The target was a PilZ domain-containing protein from Rhizobiaceae, possibly just one domain of it. The site covered several strands, a short loop and the C-terminal tail.

Target sequence: MEQPDRRRQPRLRALKAGRAILPGGHSTFDCMIRNLSPLGAKVSFESTADIPPQFRLRLEDGTTHDCAVKWRSPREIGVEFLDALAS

Starting nanobody: QVQLVESGGGSVQPGESLRLSCQASGRSISLFLMAWYRQAPGKQRELVARITRHGYTSYGDSAWGRFTISRDNTRNTVYLQMTSLNVEDTAVYYCNGYTAKDGDFGEADEYWGRGTQVTVSS

A model of the two together, with the target as the first chain:
Amino acid sequence: MEQPDRRRQPRLRALKAGRAILPGGHSTFDCMIRNLSPLGAKVSFESTADIPPQFRLRLEDGTTHDCAVKWRSPREIGVEFLDALAS
Amino acid sequence: QVQLVESGGGSVQPGESLRLSCQASGRSISLFLMAWYRQAPGKQRELVARITRHGYTSYGDSAWGRFTISRDNTRNTVYLQMTSLNVEDTAVYYCNGYTAKDGDFGEADEYWGRGTQVTVSS
């Protein structure tokens, strides 16, 4: 079976799409995961102005983390995961 | 530099209990996510238990209801209390820790102990 050259994939594996789910569950924001560890993540948004101090982060694989904002810039948020779930 | 040293492993009969300890040195574990993993012969390493620096815990499916992770930050030690042991719990048990690199929770420094053997046999 002929396969395309897999080394030419357009997407870096370290950059993952995510979704911030705000308290109440009715508002969400698309984001990109820049760094990820069992402790937390660095997450970029188009704008961070409307992201609350705590929110839930949903990853592409369906994993969800309870997040506390540790620092914020106009387009990036560093979060600590408050839960102990394996990612 | 952080070192993690496990102790408390040994041979026991089914139904018995063991308490594993993980002594850390070099840095305080008060800032660490700590965990126990295990690896049985021919199997992949699997999560047994995790405890956050805030005290929240989670357990792998094989450990739920029987094992308890706890931490004593003043002794710089993490424990795994194992009860109702069975033969399938035979494995090398590893202590694991993560801490944020320069305050960046997305880039963690990871540490592993050398492991302690637990053998359950009749």

Every structure and binding outcome here was computed, and nothing was measured. Numbering runs sequentially along each chain, without an antibody scheme.

Initially, the binder's CDR3 lay along target residues N35 to G40, while CDR2 met target E80, A84 and L85. Each trial was built on and compared with the best design up to that point, the working design.

## Trial 1

Following Y98D/A100T/F105W, the binder was predicted to bind far more weakly, with no reliable placement. In CDR3, Y98 had covered target P38 and L39, A100 had grazed L39, and F105 had nestled among L39, G40, K70 and E80. Losing one ring or enlarging the other could have spoiled that fit.

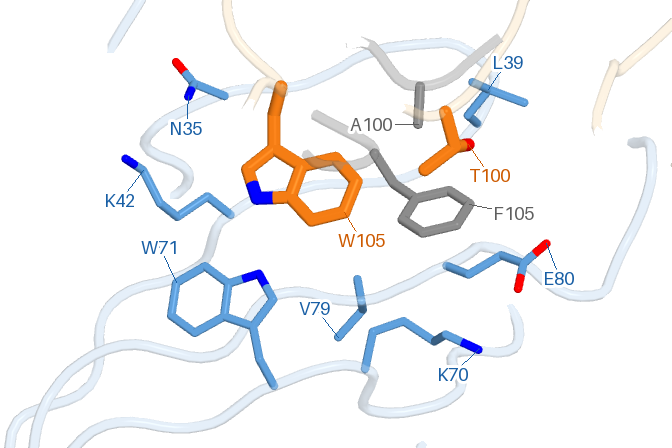
F105W and A100T overlaid on the earlier pose near target L39, K70 and E80, with old side chains gray, new ones orange and target residues blue. The close-ups each come from a single predicted structure, whose polar contacts are dashed; the discussion ignores those that don't recur across predictions.

## Trial 2

In the S58N/G106V variant, predicted binding was weaker, and the pose was uncertain. Binder S58 had hydrogen-bonded to target A84, and G106 to the L36 backbone. A branched valine may have hindered that close approach.

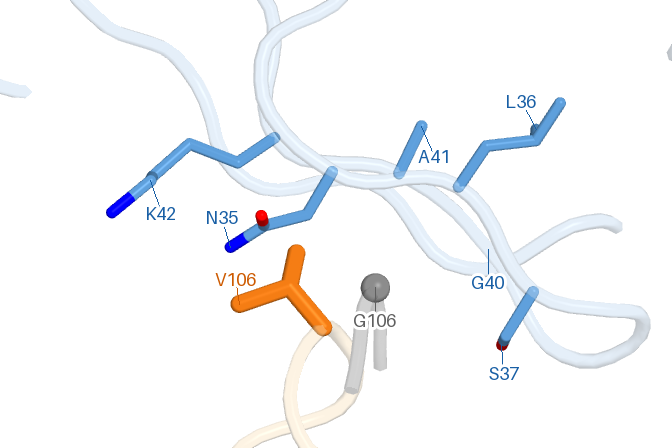
G106V overlaid on the earlier pose beside target N35 and L36.

## Trial 3

Following T52N, the modelled complex showed essentially unchanged binding. This CDR2 residue traded packing against target A84 for a hydrogen bond to the L82 backbone, apparently an even exchange. The working design kept threonine.

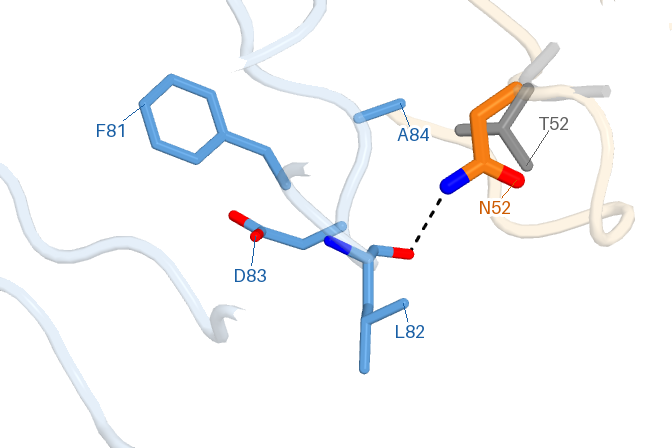
T52N beside target L82 and A84.

## Trial 4

R50T/G106A/A108V was modelled next and appeared to enhance binding. Binder T50 rested against target A86, replacing arginine's hydrogen bond to L85. A106 exchanged glycine's backbone bond with target L36 for one with N35 and packed against N35 and A41, while V108 reached P38. The added packing plausibly outweighed losses elsewhere, and all three replacements were carried forward.

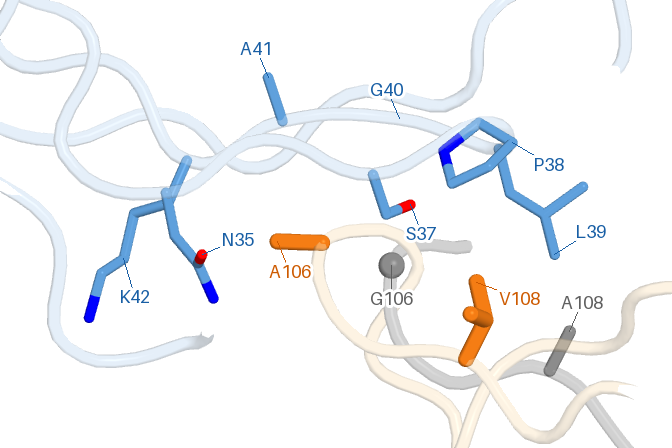
G106A and A108V near target N35, P38, L39 and A41.

## Trial 5

Predictions for F32L/H54R suggested much poorer binding. Binder position 32 made no lasting contact either way. R54 turned histidine's hydrogen bond with target E80 into a salt bridge but stopped packing against it, so the ring's fit may have mattered more than charge.

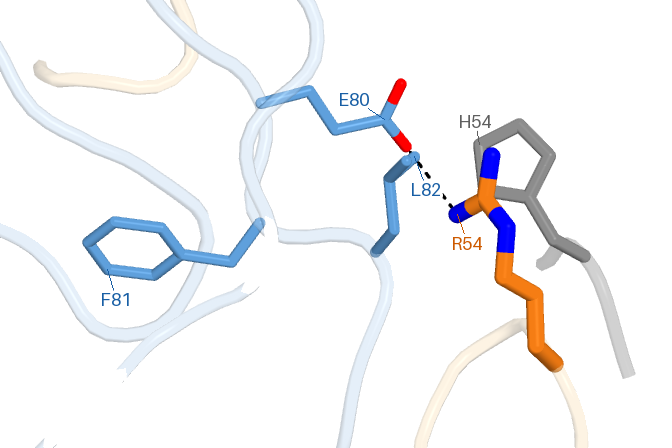
H54R beside target E80 and L82.

## Trial 6

If S58M/E107L were made, binding would be expected to suffer badly. Both binder positions only skimmed the target before and after. Neighbouring A106 lost its hydrogen bond to target N35, suggesting an indirect disturbance of CDR3.

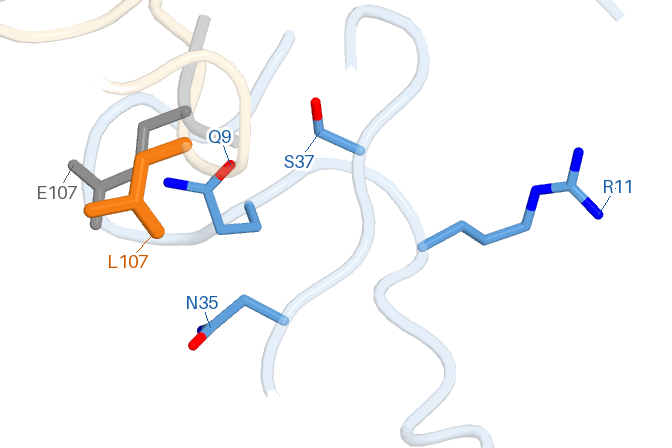
E107L near target R11, N35 and S37.

## Trial 7

Following T99I/V108A, the binder was predicted to bind more strongly. In CDR3, position 99 still only brushed target L39, and A108 kept L39 but released P38. Binder L33 regained P38, and E107 hydrogen-bonded to target N35, so the loops may have settled better. Both replacements stayed.

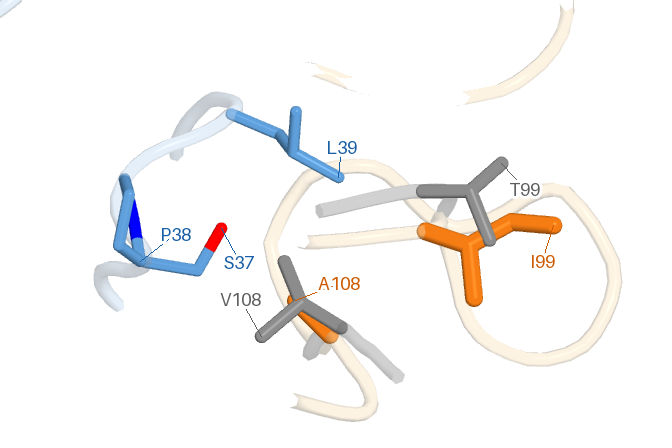
V108A and T99I near target P38 and L39.

## Trial 8

In the T57A/S58A/A108T variant, computed binding was far weaker than in the working design. Binder positions 57 and 58 had only marginal contact with the target's tail, and T108 met target L39 as alanine had. The contacts did not explain the drop.

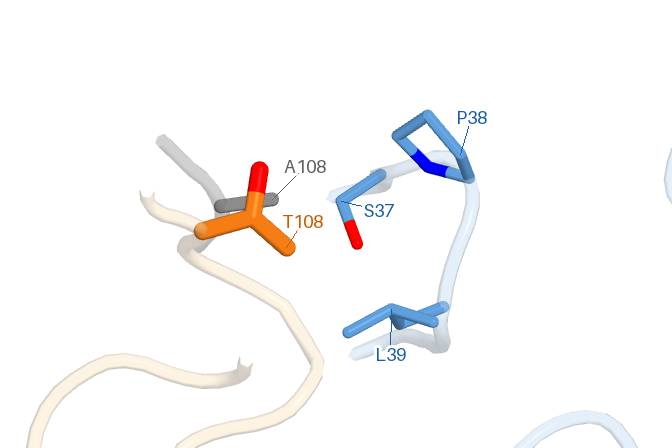
A108T beside target S37, P38 and L39.

## Trial 9

Following T52N, the modelled complex showed improved binding, and the replacement was kept. Where threonine had packed against target D83 and A84, asparagine hydrogen-bonded to the L82 and A84 backbones while still packing against A84. Binder T50 also gained a bond to the target's A86 backbone. This replacement had been neutral in trial 3, so its value apparently depended on the intervening changes, perhaps R50T.

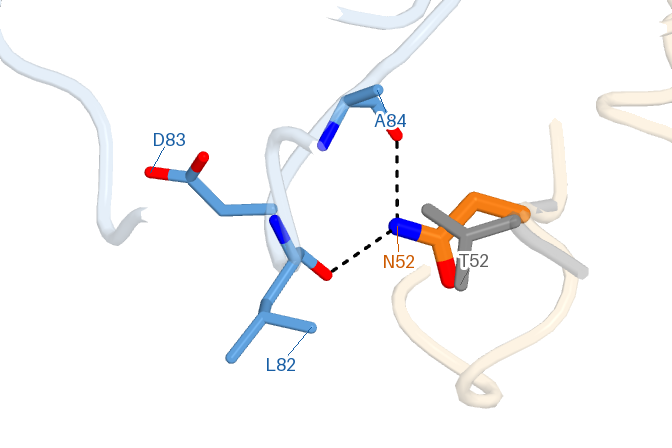
T52N beside target L82, D83 and A84.

## Trial 10

Modelling L33V/T57I/A106E indicated severely impaired binding, with no dependable pose. In CDR1, L33 had bridged target L39, A84 and L85, whereas binder T57 was peripheral. A106 had fitted against target N35, A41 and K42, where glutamate may have been too large despite the nearby positive charge.

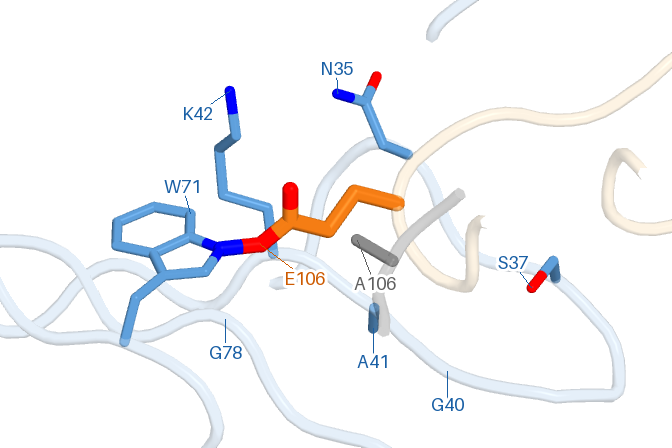
A106E near target N35, A41 and K42.

## Trial 11

Predictions for T50R/A106G suggested much poorer binding. Restoring these starting residues shifted the pose: binder R50 lost threonine's hold on target L85 and A86, and G106 bonded to L36 again but gave up alanine's packing. At least one of the two earlier replacements therefore seemed important.

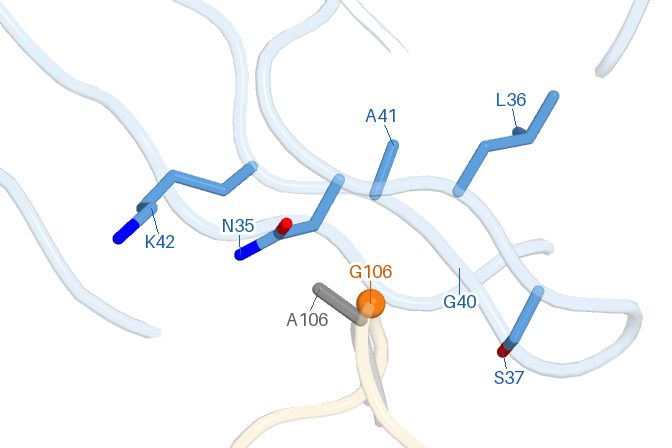
A106G near target N35, L36 and A41.

## Trial 12

With Y98R/E107D, binding would be expected to stay about the same. Binder R98 kept target P38 but lost L39, and D107 remained at the fringe near N35 and S37. Tyrosine seemed dispensable here, although neither replacement was adopted.

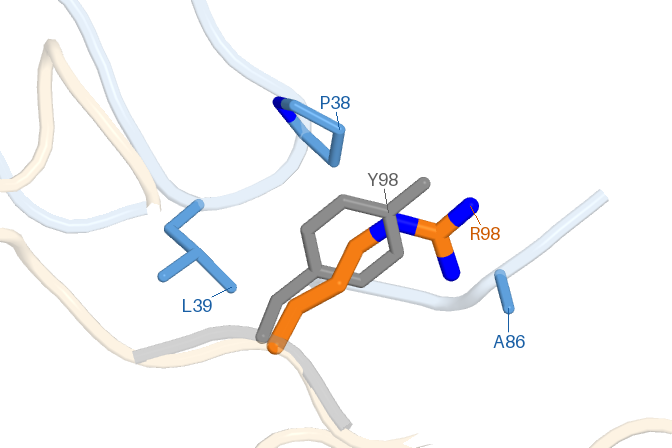
Y98R beside target P38 and L39.

## Trial 13

Following L33F/A106P, the binder was predicted to bind far more weakly. Binder F33 gained target P38 but lost L39 and L85, and P106 bonded to S37 instead of N35. The pose shifted and binder L47 and T50 lost contacts with the tail, possibly to accommodate the bulkier or stiffer residues.

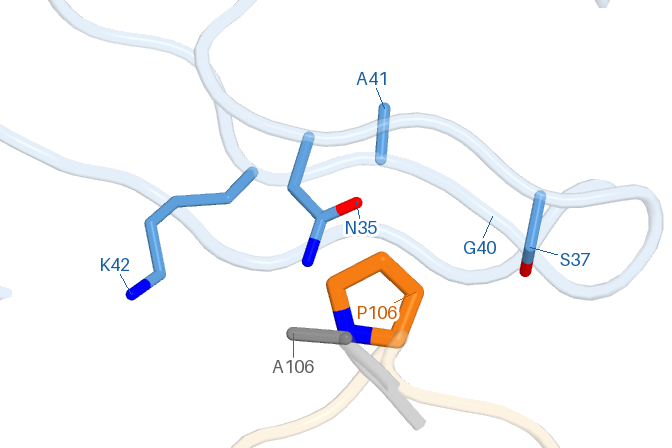
A106P near target N35, S37 and A41, with the old binder overlaid on the new pose.

## Trial 14

In the N52T/A106F variant, computed binding was far weaker. Binder F106 additionally reached target W71, but T52 lacked asparagine's bonds to L82 and A84, and binder T50 lost its bond to A86. The extra aromatic contact apparently could not compensate.

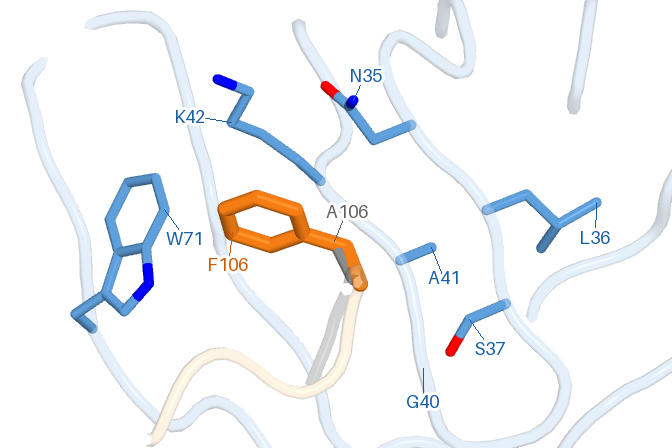
A106F near target N35, K42 and W71.

## Trial 15

Following L33G/S58Q, the modelled complex showed impaired binding. Without a side chain, binder G33 hardly reached target L39 and L85, while Q58 moved from L85 to A84. Hydrogen bonds to target A84 and A86 also disappeared, suggesting a less well supported tail.

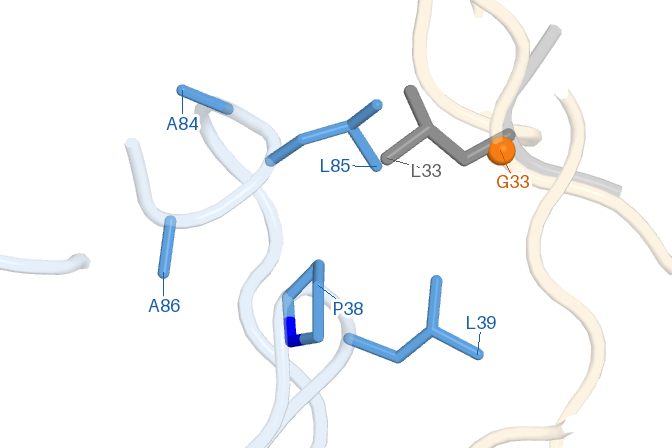
L33G near target L39, A84 and L85.

## Trial 16

H54Y/A106G/A108V was modelled and appeared to weaken binding. Binder Y54 preserved histidine's contacts with target E80 and L82, and V108 added S37. G106 lost alanine's packing and its bond to target N35, making it the likeliest culprit, though it was not tested alone.

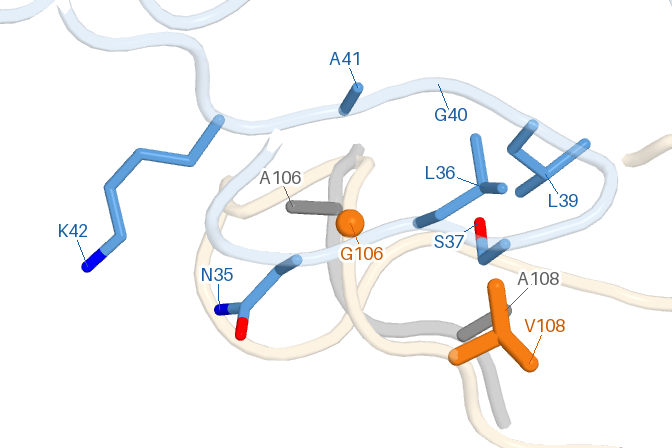
A106G and A108V near target N35, S37 and L39.

## Trial 17

Predictions for N52D/Y56I suggested much poorer binding and left the pose unresolved. Binder N52 had bonded to the tail's backbone, and Y56 had lain against target D83 and L85. Aspartate lacks asparagine's hydrogen-bond donor and might also have been repelled by D83.

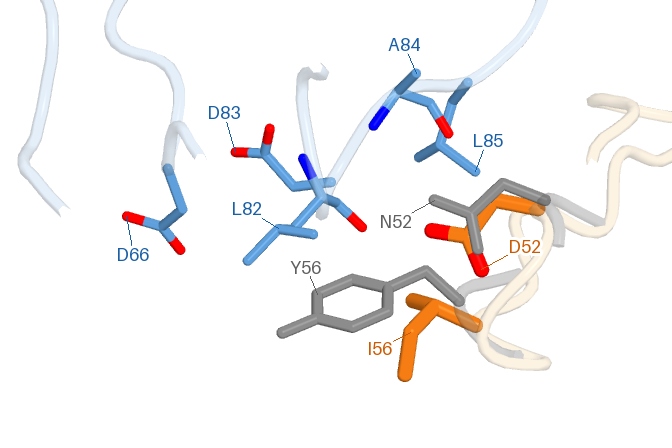
N52D and Y56I overlaid on the earlier pose near target L82, D83 and L85.

## Trial 18

If T50M/F105H were made, binding would be expected to fall steeply. No trustworthy pose emerged. Methionine removed binder T50's hydroxyl beside target A86, and histidine offered a smaller, more polar ring where F105 had met target L39, K70 and E80. Either could have been responsible.

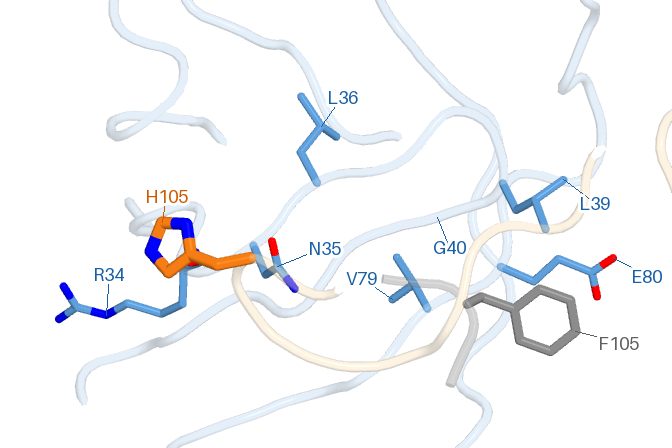
F105H overlaid on the earlier pose near target L39, G40 and E80.

## The final design

The best design came from trial 9. It carried R50T/T52N/T99I/G106A, with position 108 back at alanine, and its predicted binding was far better than at the start.

Final sequence: QVQLVESGGGSVQPGESLRLSCQASGRSISLFLMAWYRQAPGKQRELVATINRHGYTSYGDSAWGRFTISRDNTRNTVYLQMTSLNVEDTAVYYCNGYIAKDGDFAEADEYWGRGTQVTVSS

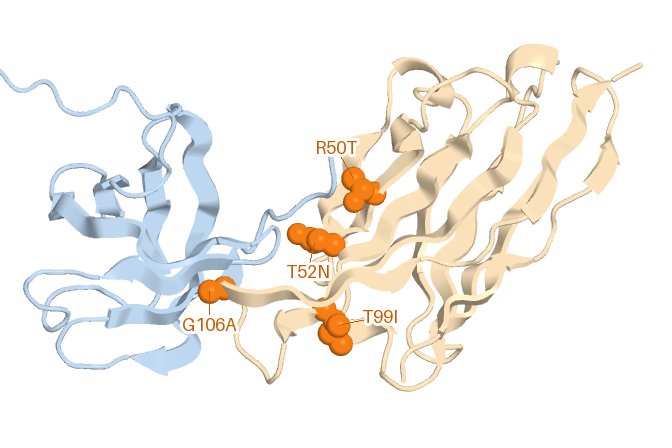
The whole final complex, with the target pale blue, the binder pale orange and side chains differing from the start as orange spheres.

The predictions favored a binder that held both the target's tail and its N35 to K42 segment. Along the tail, that meant compact, neutral hydrogen-bonding residues, T50 and N52, supported by Y56 and framework Y37 and L47. Binder L33 provided a medium-sized hydrophobic bridge to target L39, while R53 and H54 engaged target E80. In CDR3, the favored arrangement paired phenylalanine at 105 with alanine at 106, both packing closely and bonding through their backbones, and kept a small alanine at 108.

The predictions disfavored variants that resized binder L33, replaced F105 or A106, lengthened T50, or put an acid at 52 or arginine at 54. Changes at 57 and 58 also appeared only in poorer designs. All of these came alongside other replacements, so they are cautions rather than isolated effects.